Substitutions in a nanobody against a leotiomyceta 3-hydroxyacyl-CoA dehydrogenase C-terminal domain-containing protein

Target sequence: MGSGQTKPEILSRLMEETRNHGFMPFQVHRTSTGYIYNRIWAAIKRETLLTLAEGVASPEEIDSIFKDVLKTPKGPCEQMDVVGLDVVLDIEQHYADVRQGIPEEPRALLRKMVAQGKLGVKSGSGFYEYAESSKPVD

Starting nanobody, numbered sequentially rather than by an antibody scheme: QVQLQESGGGLVQPGGSLRLSCAASGSNFRTLDMGWYRQAPGKQRELVAAIAAWGTTKYADSVKGRFTISRDNAKNTVYLQMNSLKPEDTAVYYCTASHPTSTDKYWGQGTQVTVSS

The predicted pose of the binder on its target:
């Protein structure tokens, strides 16, 4: 039982605990590069959603900036569509449950999109349209 | 508070076309999700088309391929281009607006579209 530091189940449990406390167990799990990345990326997603809600830019504009300037394969809106907007919402709600000062607008925007059936790639529609998918989400 | 003014309704023969317009005021139009609903006599109000603040569209199955929703942020206006009209499209058409983070939905007064043979 002590040899499985990288097993997905163990990593998932550790990730849930860190979300619950709002602090990293970073020194506890040295192979948790994915957790560190996801935590920072969650902050980027939060600010992306605020940028959208405030009418500053479109998903296409934001994603283009990330791809052109930072050379990422996908921008944050594309990545949220891959993850699923319902999953992004659940993660953001977890941060709001355990931290003060997490703005409401990102979750409100996501709740509205989820209520419209826009879950991202898996549903054929999110910030973008994926209508050529052959797999129904319903 | 958002105020909506529809125009462009009228009487048209089957197979004809109409373009509805809806001018919005009282909020930053760029941030608004816009839509068109319709209500035929004796029926419930139904979604026809929607366009997100950033441009993504959705259509009712009954109008796909015939209707096109669009927006002009410079004119604070949303449009519904209705082609290949059928008698079943006869209804009062309502413009709607909502903020992307709010459950509040604003409604226009409606414009009558009548398709008669």
């Amino acid at each position: 039982m002590g040899s499985g530091q990288t097993k997905p189940e163990i990593l998932s449990r550790l990730m849930e605990e860190t979300r619950n406390h709002g602090f990293m167990p970073f020194q506890v799990h040295r192979t948790s590069t994915g957790y560190i990345y996801n935590r920072i990326w969650a902050a980027i997603k939060r600010e992306t959603l605020l940028t959208l809600a405030e009418g500053v830019a479109s998903p296409e504009e934001i994603d283009s900036i990330f791809k052109d300037v930072l050379k990422t394969p996908k921008g944050p809106c594309e990545q949220m569509d891959v993850v699923g907007l319902d999953v992004v919402l659940d993660i953001e709600q977890h941060y709001a449950d355990v931290r003060q000062g997490i703005p409401e607008e990102p979750r409100a925007l996501l709740r509205k999109m989820v209520a419209q059936g826009k879950l991202g790639v898996k549903s054929g529609s999110g910030f973008y349209e994926y209508a050529e998918s052959s797999k129904p989400v319903d | 508070q958002v105020q909506l003014q529809e125009s462009g309704g009228g009487l048209v023969q089957p197979g004809g076309s109409l373009r509805l317009s809806c001018a919005a005021s009282g909020s930053n139009f760029r941030t608004l999700d816009m839509g068109w609903y319709r209500q035929a006599p004796g029926k419930q109000r139904e979604l026809v088309a929607a366009i997100a603040a950033w441009g993504t569209t959705k259509y009712a199955d009954s109008v796909k391929g015939r209707f096109t929703i669009s927006r002009d942020n410079a004119k604070n206006t949303v449009y519904l281009q209705m082609n290949s009209l059928k008698p079943e499209d006869t209804a009062v058409y309502y413009c709607t607006a909502s903020h992307p983070t709010s459950t509040d939905k604003y409604w226009g007064q409606g414009t009558q579209v009548t398709v008669s043979s």

All structures and effects described here were computed, and none comes from a binding measurement.

The first candidate combined R30L+H99E+P100Y. In the starting binder, R30 in CDR1 hydrogen-bonded to the backbone of target G55. In CDR3, the backbone of H99 bonded to target K112, and P100 lay lightly against target A53, A108, L109 and K112. The variant's predicted bond with the target was weaker than the starting design's. It could not be placed reliably on the target, so its contacts were unknown and no single substitution could be blamed. The starting sequence remained the working design.

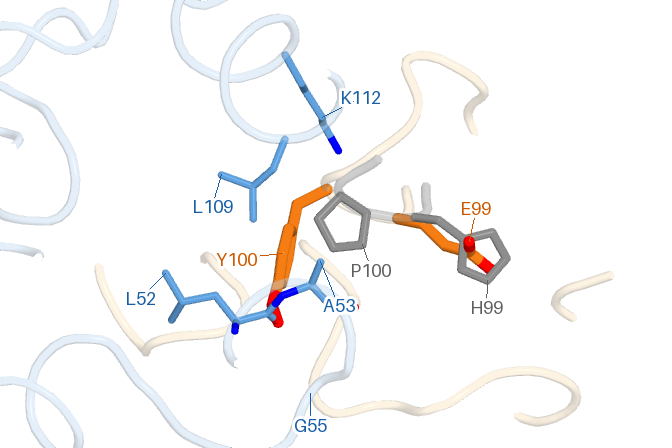
P100Y and H99E near target L52, A53, G55, L109 and K112, with old side chains in gray, new ones in orange and target residues in blue. In every panel, a dashed line is a polar contact in that particular model; a bond that most other predictions lack is treated as absent in the text.

R30N shortened and neutralized the CDR1 arginine that bonded to target G55. The sequence containing it was predicted to bind with about unchanged tightness. N30 made no lasting contact with the target, which suggested that the hydrogen bond had contributed little. The working design kept R30.

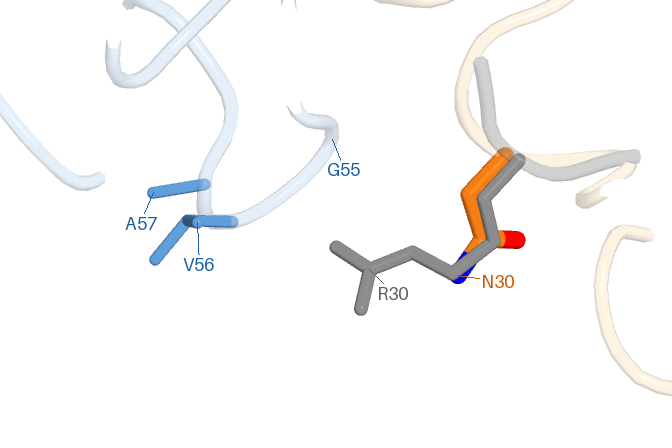
R30N beside target G55, V56 and A57.

H99K replaced the CDR3 histidine whose backbone bonded to target K112. In silico, it raised affinity for the target. K99 made the same backbone bond and no new contact, so the contacts did not explain the gain. The substitution was carried into the working design.

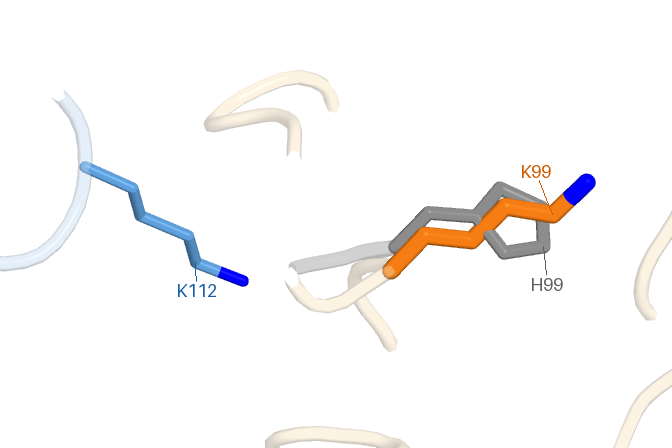
H99K with target K112.

R30W put a large aromatic ring in place of an arginine that, in the working design, now only grazed target G55. The resulting complex was likely looser. W30 rested against G55, but glycine offers little surface to bury, and the rigid ring may have suited this loop less well than a flexible or small polar side chain. R30 stayed.

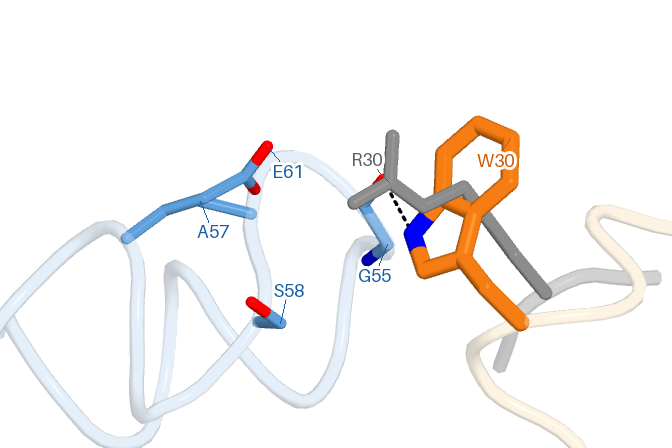
R30W near target G55, A57, S58 and E61.

S102I changed a CDR3 serine whose backbone hydrogen-bonded to target K112. Introducing it sharply decreased predicted affinity, and the model gave no dependable placement for the binder. Isoleucine can in principle make the same backbone bond, so its branched bulk may have disturbed the loop shape that presented it. The substitution was dropped.

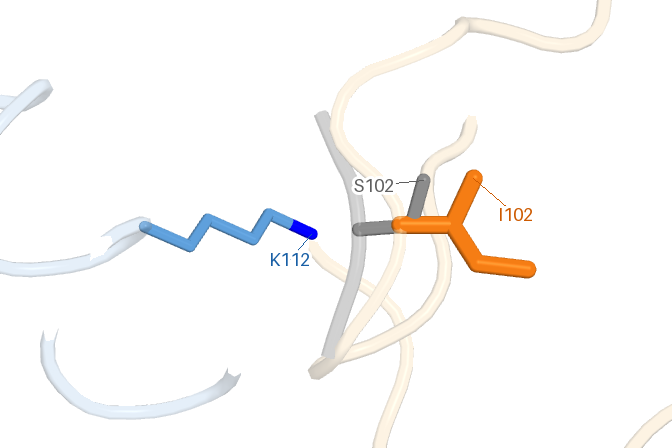
S102I with target K112.

T31R lengthened a CDR1 residue that rested against target E54 and gave it a positive charge. In this variant, the modelled bond with the target was weaker than in the working design. R31 still leaned on E54 and hydrogen-bonded to its backbone, but formed no salt bridge, while binder P100 lost its packing against target A53. The long side chain may have shifted the neighboring CDR3 at a cost the new bond did not repay. T31 was retained.

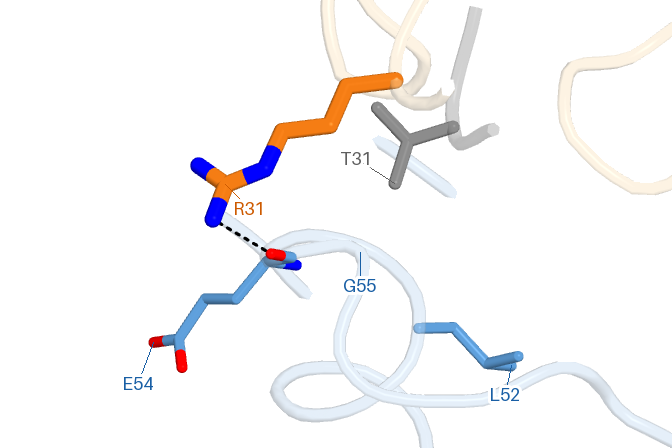
T31R near target L52, E54 and G55.

P100V exchanged the CDR3 proline that sat against target A53. The sequence containing it was predicted to bind more tightly. V100 made light contact with target L52, A53, L109 and K112. A compact nonpolar side chain plausibly suited this largely hydrophobic helical surface, and removing the proline ring may have let the loop settle, although such faint contacts left the reason uncertain. V100 joined K99 in the working design.

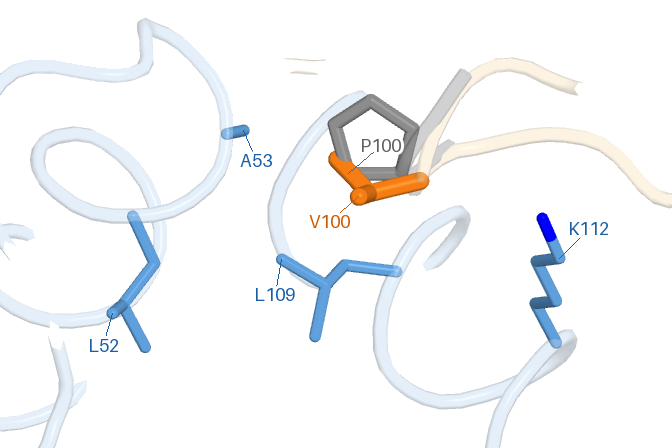
P100V among target L52, A53, L109 and K112.

The next candidate was N28D+D33N+S102Y. Binder N28 in CDR1 brushed target E54, while D33 formed a salt bridge with target K112 and the backbone of S102 bonded to the same lysine. In silico, the combination lowered affinity greatly, and no trustworthy binding arrangement emerged. It removed the charge paired with K112, added a negative charge near E54 and again enlarged position 102. Any of these could have contributed, and none was kept.

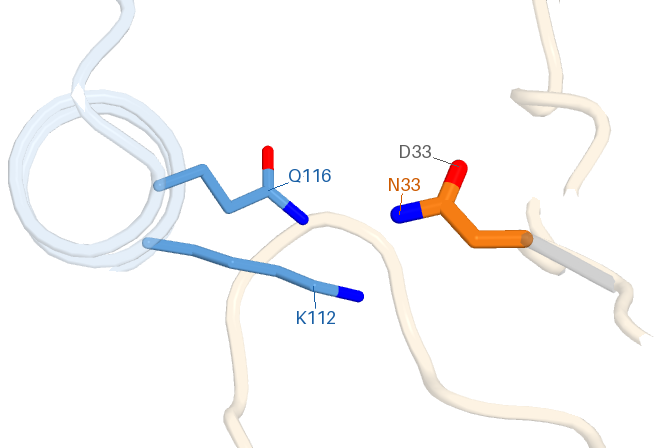
D33N with target K112 and Q116, the variant laid onto the earlier design's pose.

T31I+T56S+S98E altered all three binder loops. T31 lay against target E54, T56 in CDR2 lay against target E129, and S98 in CDR3 hydrogen-bonded to target K112. The complex was likely about as tight as with the working design. I31 skimmed target L52, A53, E54 and G55, S56 stayed against E129, and E98 lay along K112 and formed a salt bridge with it. The extra charge pair came with no net gain, perhaps because binder D33 already paired with that lysine, though opposing effects could also have cancelled. The working design was unchanged.

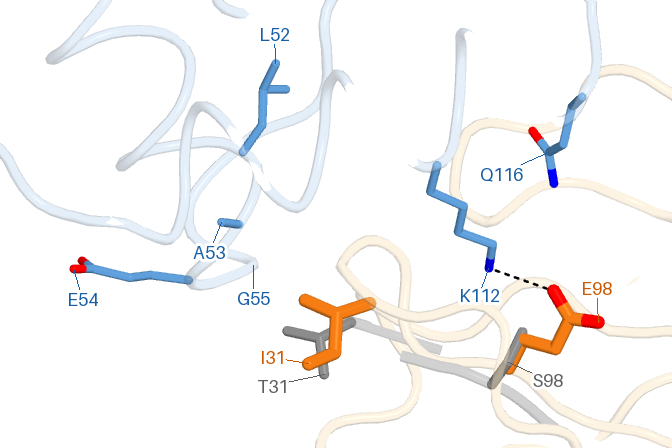
T31I and S98E with target L52, A53, E54, G55, K112 and Q116.

T31I+A52G+T56S again changed the threonines against target E54 and E129, this time along with binder A52, a CDR2 residue with no persistent target contact. Introducing the set increased predicted affinity. I31 nestled against E54, S56 now hydrogen-bonded to target K118, and G52 stayed clear of the target. Glycine may have let CDR2 adjust so that the serine reached K118. However, this candidate differed from the previous one both in having G52 and in lacking E98, so the credit could not be assigned. All three substitutions entered the working design.

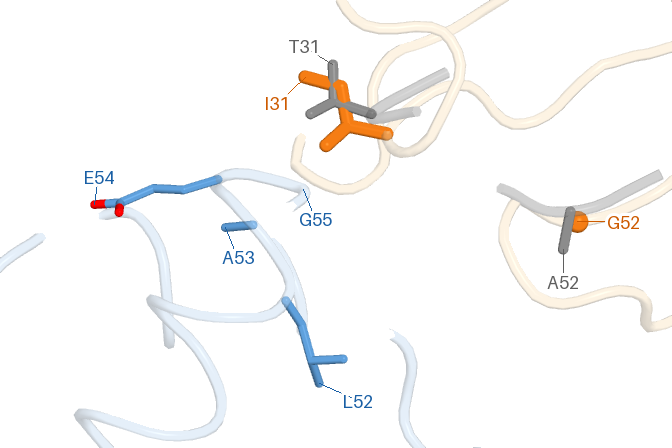
T31I and A52G with target L52, A53, E54 and G55.

D33F replaced the binder aspartate that formed a salt bridge with target K112. In this variant, the predicted bond with the target was far weaker. F33 lay against target K112, M113 and Q116, and binder V100 gained packing against target L109, but the salt bridge was gone and binder I31 lost its contact with target E54. Added nonpolar contact apparently could not replace a countercharge for the lysine, a reading consistent with the earlier candidate containing D33N. D33 stayed.

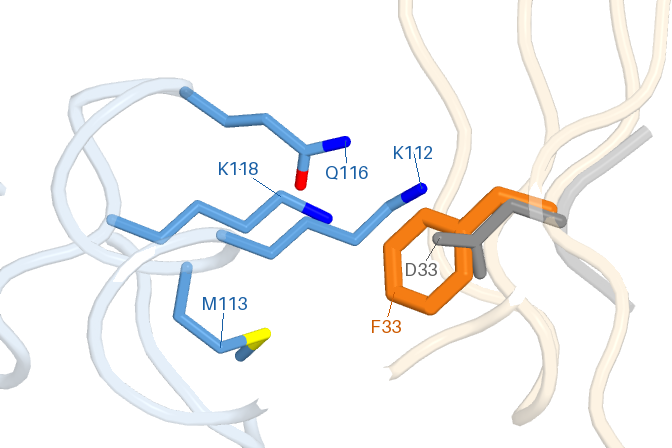
D33F near target K112, M113, Q116 and K118.

W54M changed the CDR2 tryptophan that spread across target L52, S58, P59, L109, M113 and F127. The sequence containing it was predicted to bind much more loosely. M54 held on to P59, M113 and F127 but no longer reached the others, and a new hydrogen bond from binder N28 to the backbone of target E54 did not compensate. The slimmer methionine probably left part of a broad hydrophobic patch uncovered. W54 was retained.

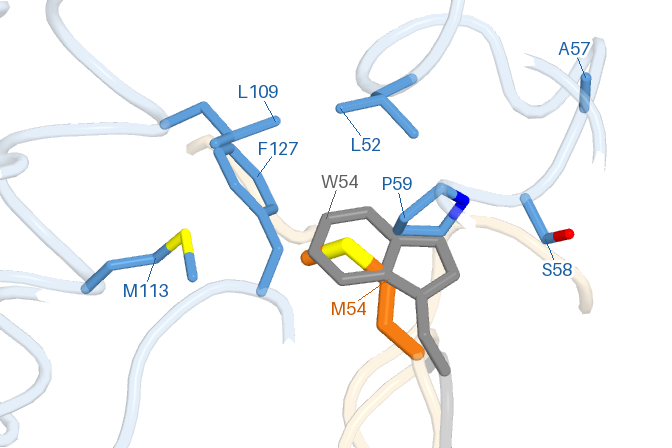
W54M among target L52, A57, S58, P59, L109, M113 and F127.

R30L+V100I+T101S came next. By then, binder R30 formed a salt bridge with target E61, V100 lightly touched target A53, A108, L109 and K112, and T101 in CDR3 rested on A108 and L109. In silico, the combination lowered affinity. L30 only grazed target G55, I100 pressed against A53 and L109, S101 kept L109 alone, and binder I31 came away from target E54. The lost salt bridge and packing may have outweighed the closer fit at position 100, but the effects could not be separated. The candidate was set aside.

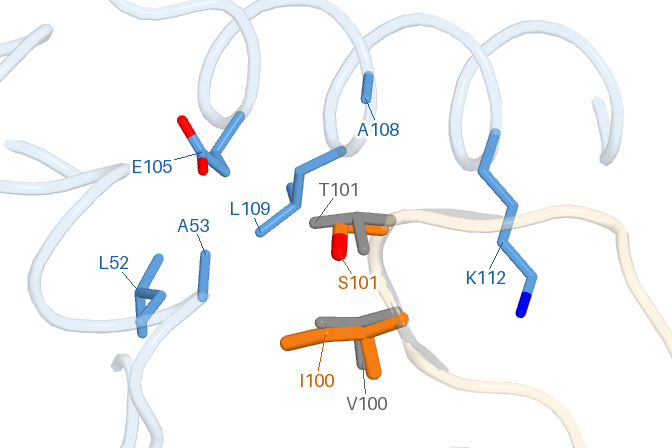
T101S and V100I near target L52, A53, E105, A108, L109 and K112.

I31T+S98D+K99P changed the binder isoleucine against target E54 and two residues that hydrogen-bonded to target K112, the latter through its backbone. The complex was likely looser than with the working design. T31 still lay against E54, D98 made both a backbone hydrogen bond and a salt bridge with K112, and P99 kept its backbone bond. These contacts did not account for the decline. Proline may have strained CDR3, or the loss of K99 or I31 may have mattered. None of the three was adopted.

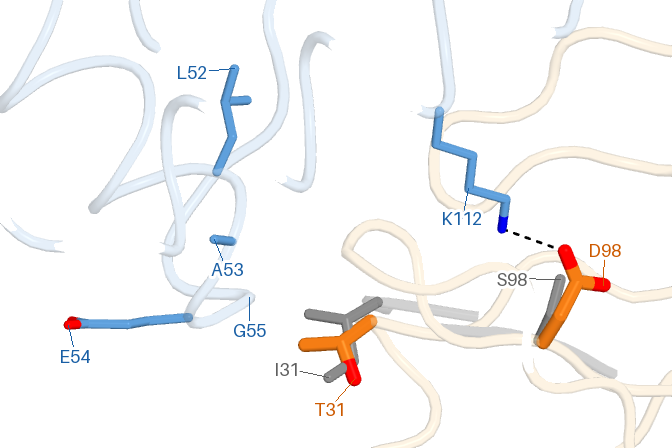
I31T and S98D with target L52, A53, E54, G55 and K112.

T101V swapped a hydroxyl for a methyl group on the binder residue resting on target A108 and L109. Introducing it decreased predicted affinity. V101 kept only L109, and binder I31 lost its packing against target E54. Both changes had also appeared in the candidate containing T101S, suggesting that threonine's hydroxyl and methyl together helped seat the loop. T101 stayed.

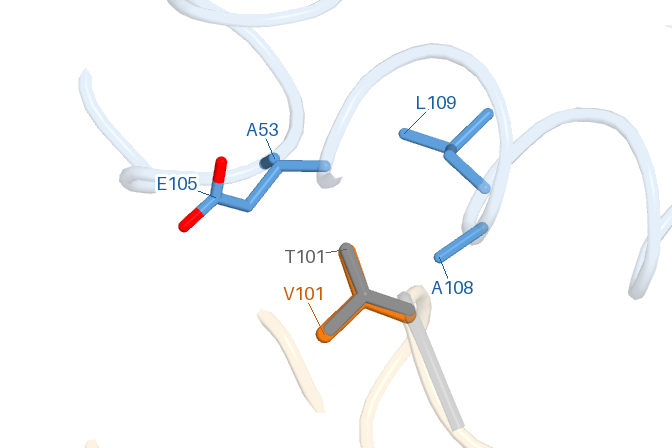
T101V near target A53, E105, A108 and L109.

The best design overall carried T31I+A52G+T56S+H99K+P100V. It was predicted to bind far better than the starting nanobody, and its interface was modelled with confidence.

Final sequence: QVQLQESGGGLVQPGGSLRLSCAASGSNFRILDMGWYRQAPGKQRELVAAIGAWGSTKYADSVKGRFTISRDNAKNTVYLQMNSLKPEDTAVYYCTASKVTSTDKYWGQGTQVTVSS

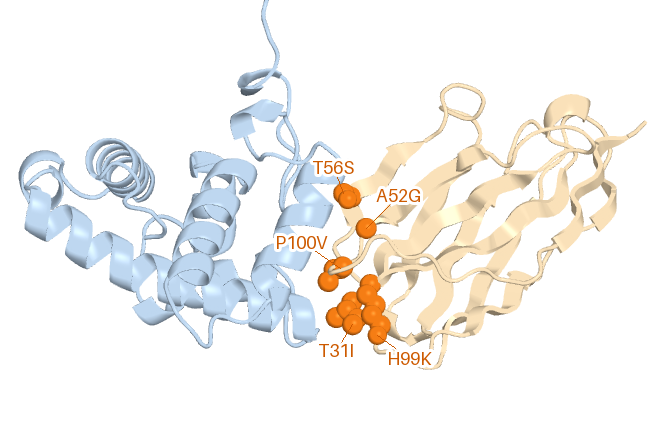
The whole final complex, with the target in pale blue, the binder in pale orange and side chains that differ from the start as orange spheres.

The predictions favored a binder built around two anchors. One was the broad aromatic W54, covering the largely hydrophobic target patch of L52, S58, P59, L109, M113 and F127. The other was a polar network around target K112, with the acidic D33 supplying a salt bridge, S98 a hydrogen bond, and the backbones of K99 and S102 further bonds. Beside these, the models preferred lysine to histidine at binder position 99, a compact nonpolar valine at 100, and threonine at 101 against target A108 and L109. At the edges, binder R30 paired with target E61, I31 lay against E54 and S56 bonded to K118, although I31, S56 and the noncontacting G52 were supported only as a set.

The predictions argued most strongly against removing the charge at binder position 33, shrinking W54 or adding bulk at 102. They also disfavored tryptophan at 30, arginine at 31 and valine at 101, and neither candidate with a second acid for target K112 at position 98 brought a gain.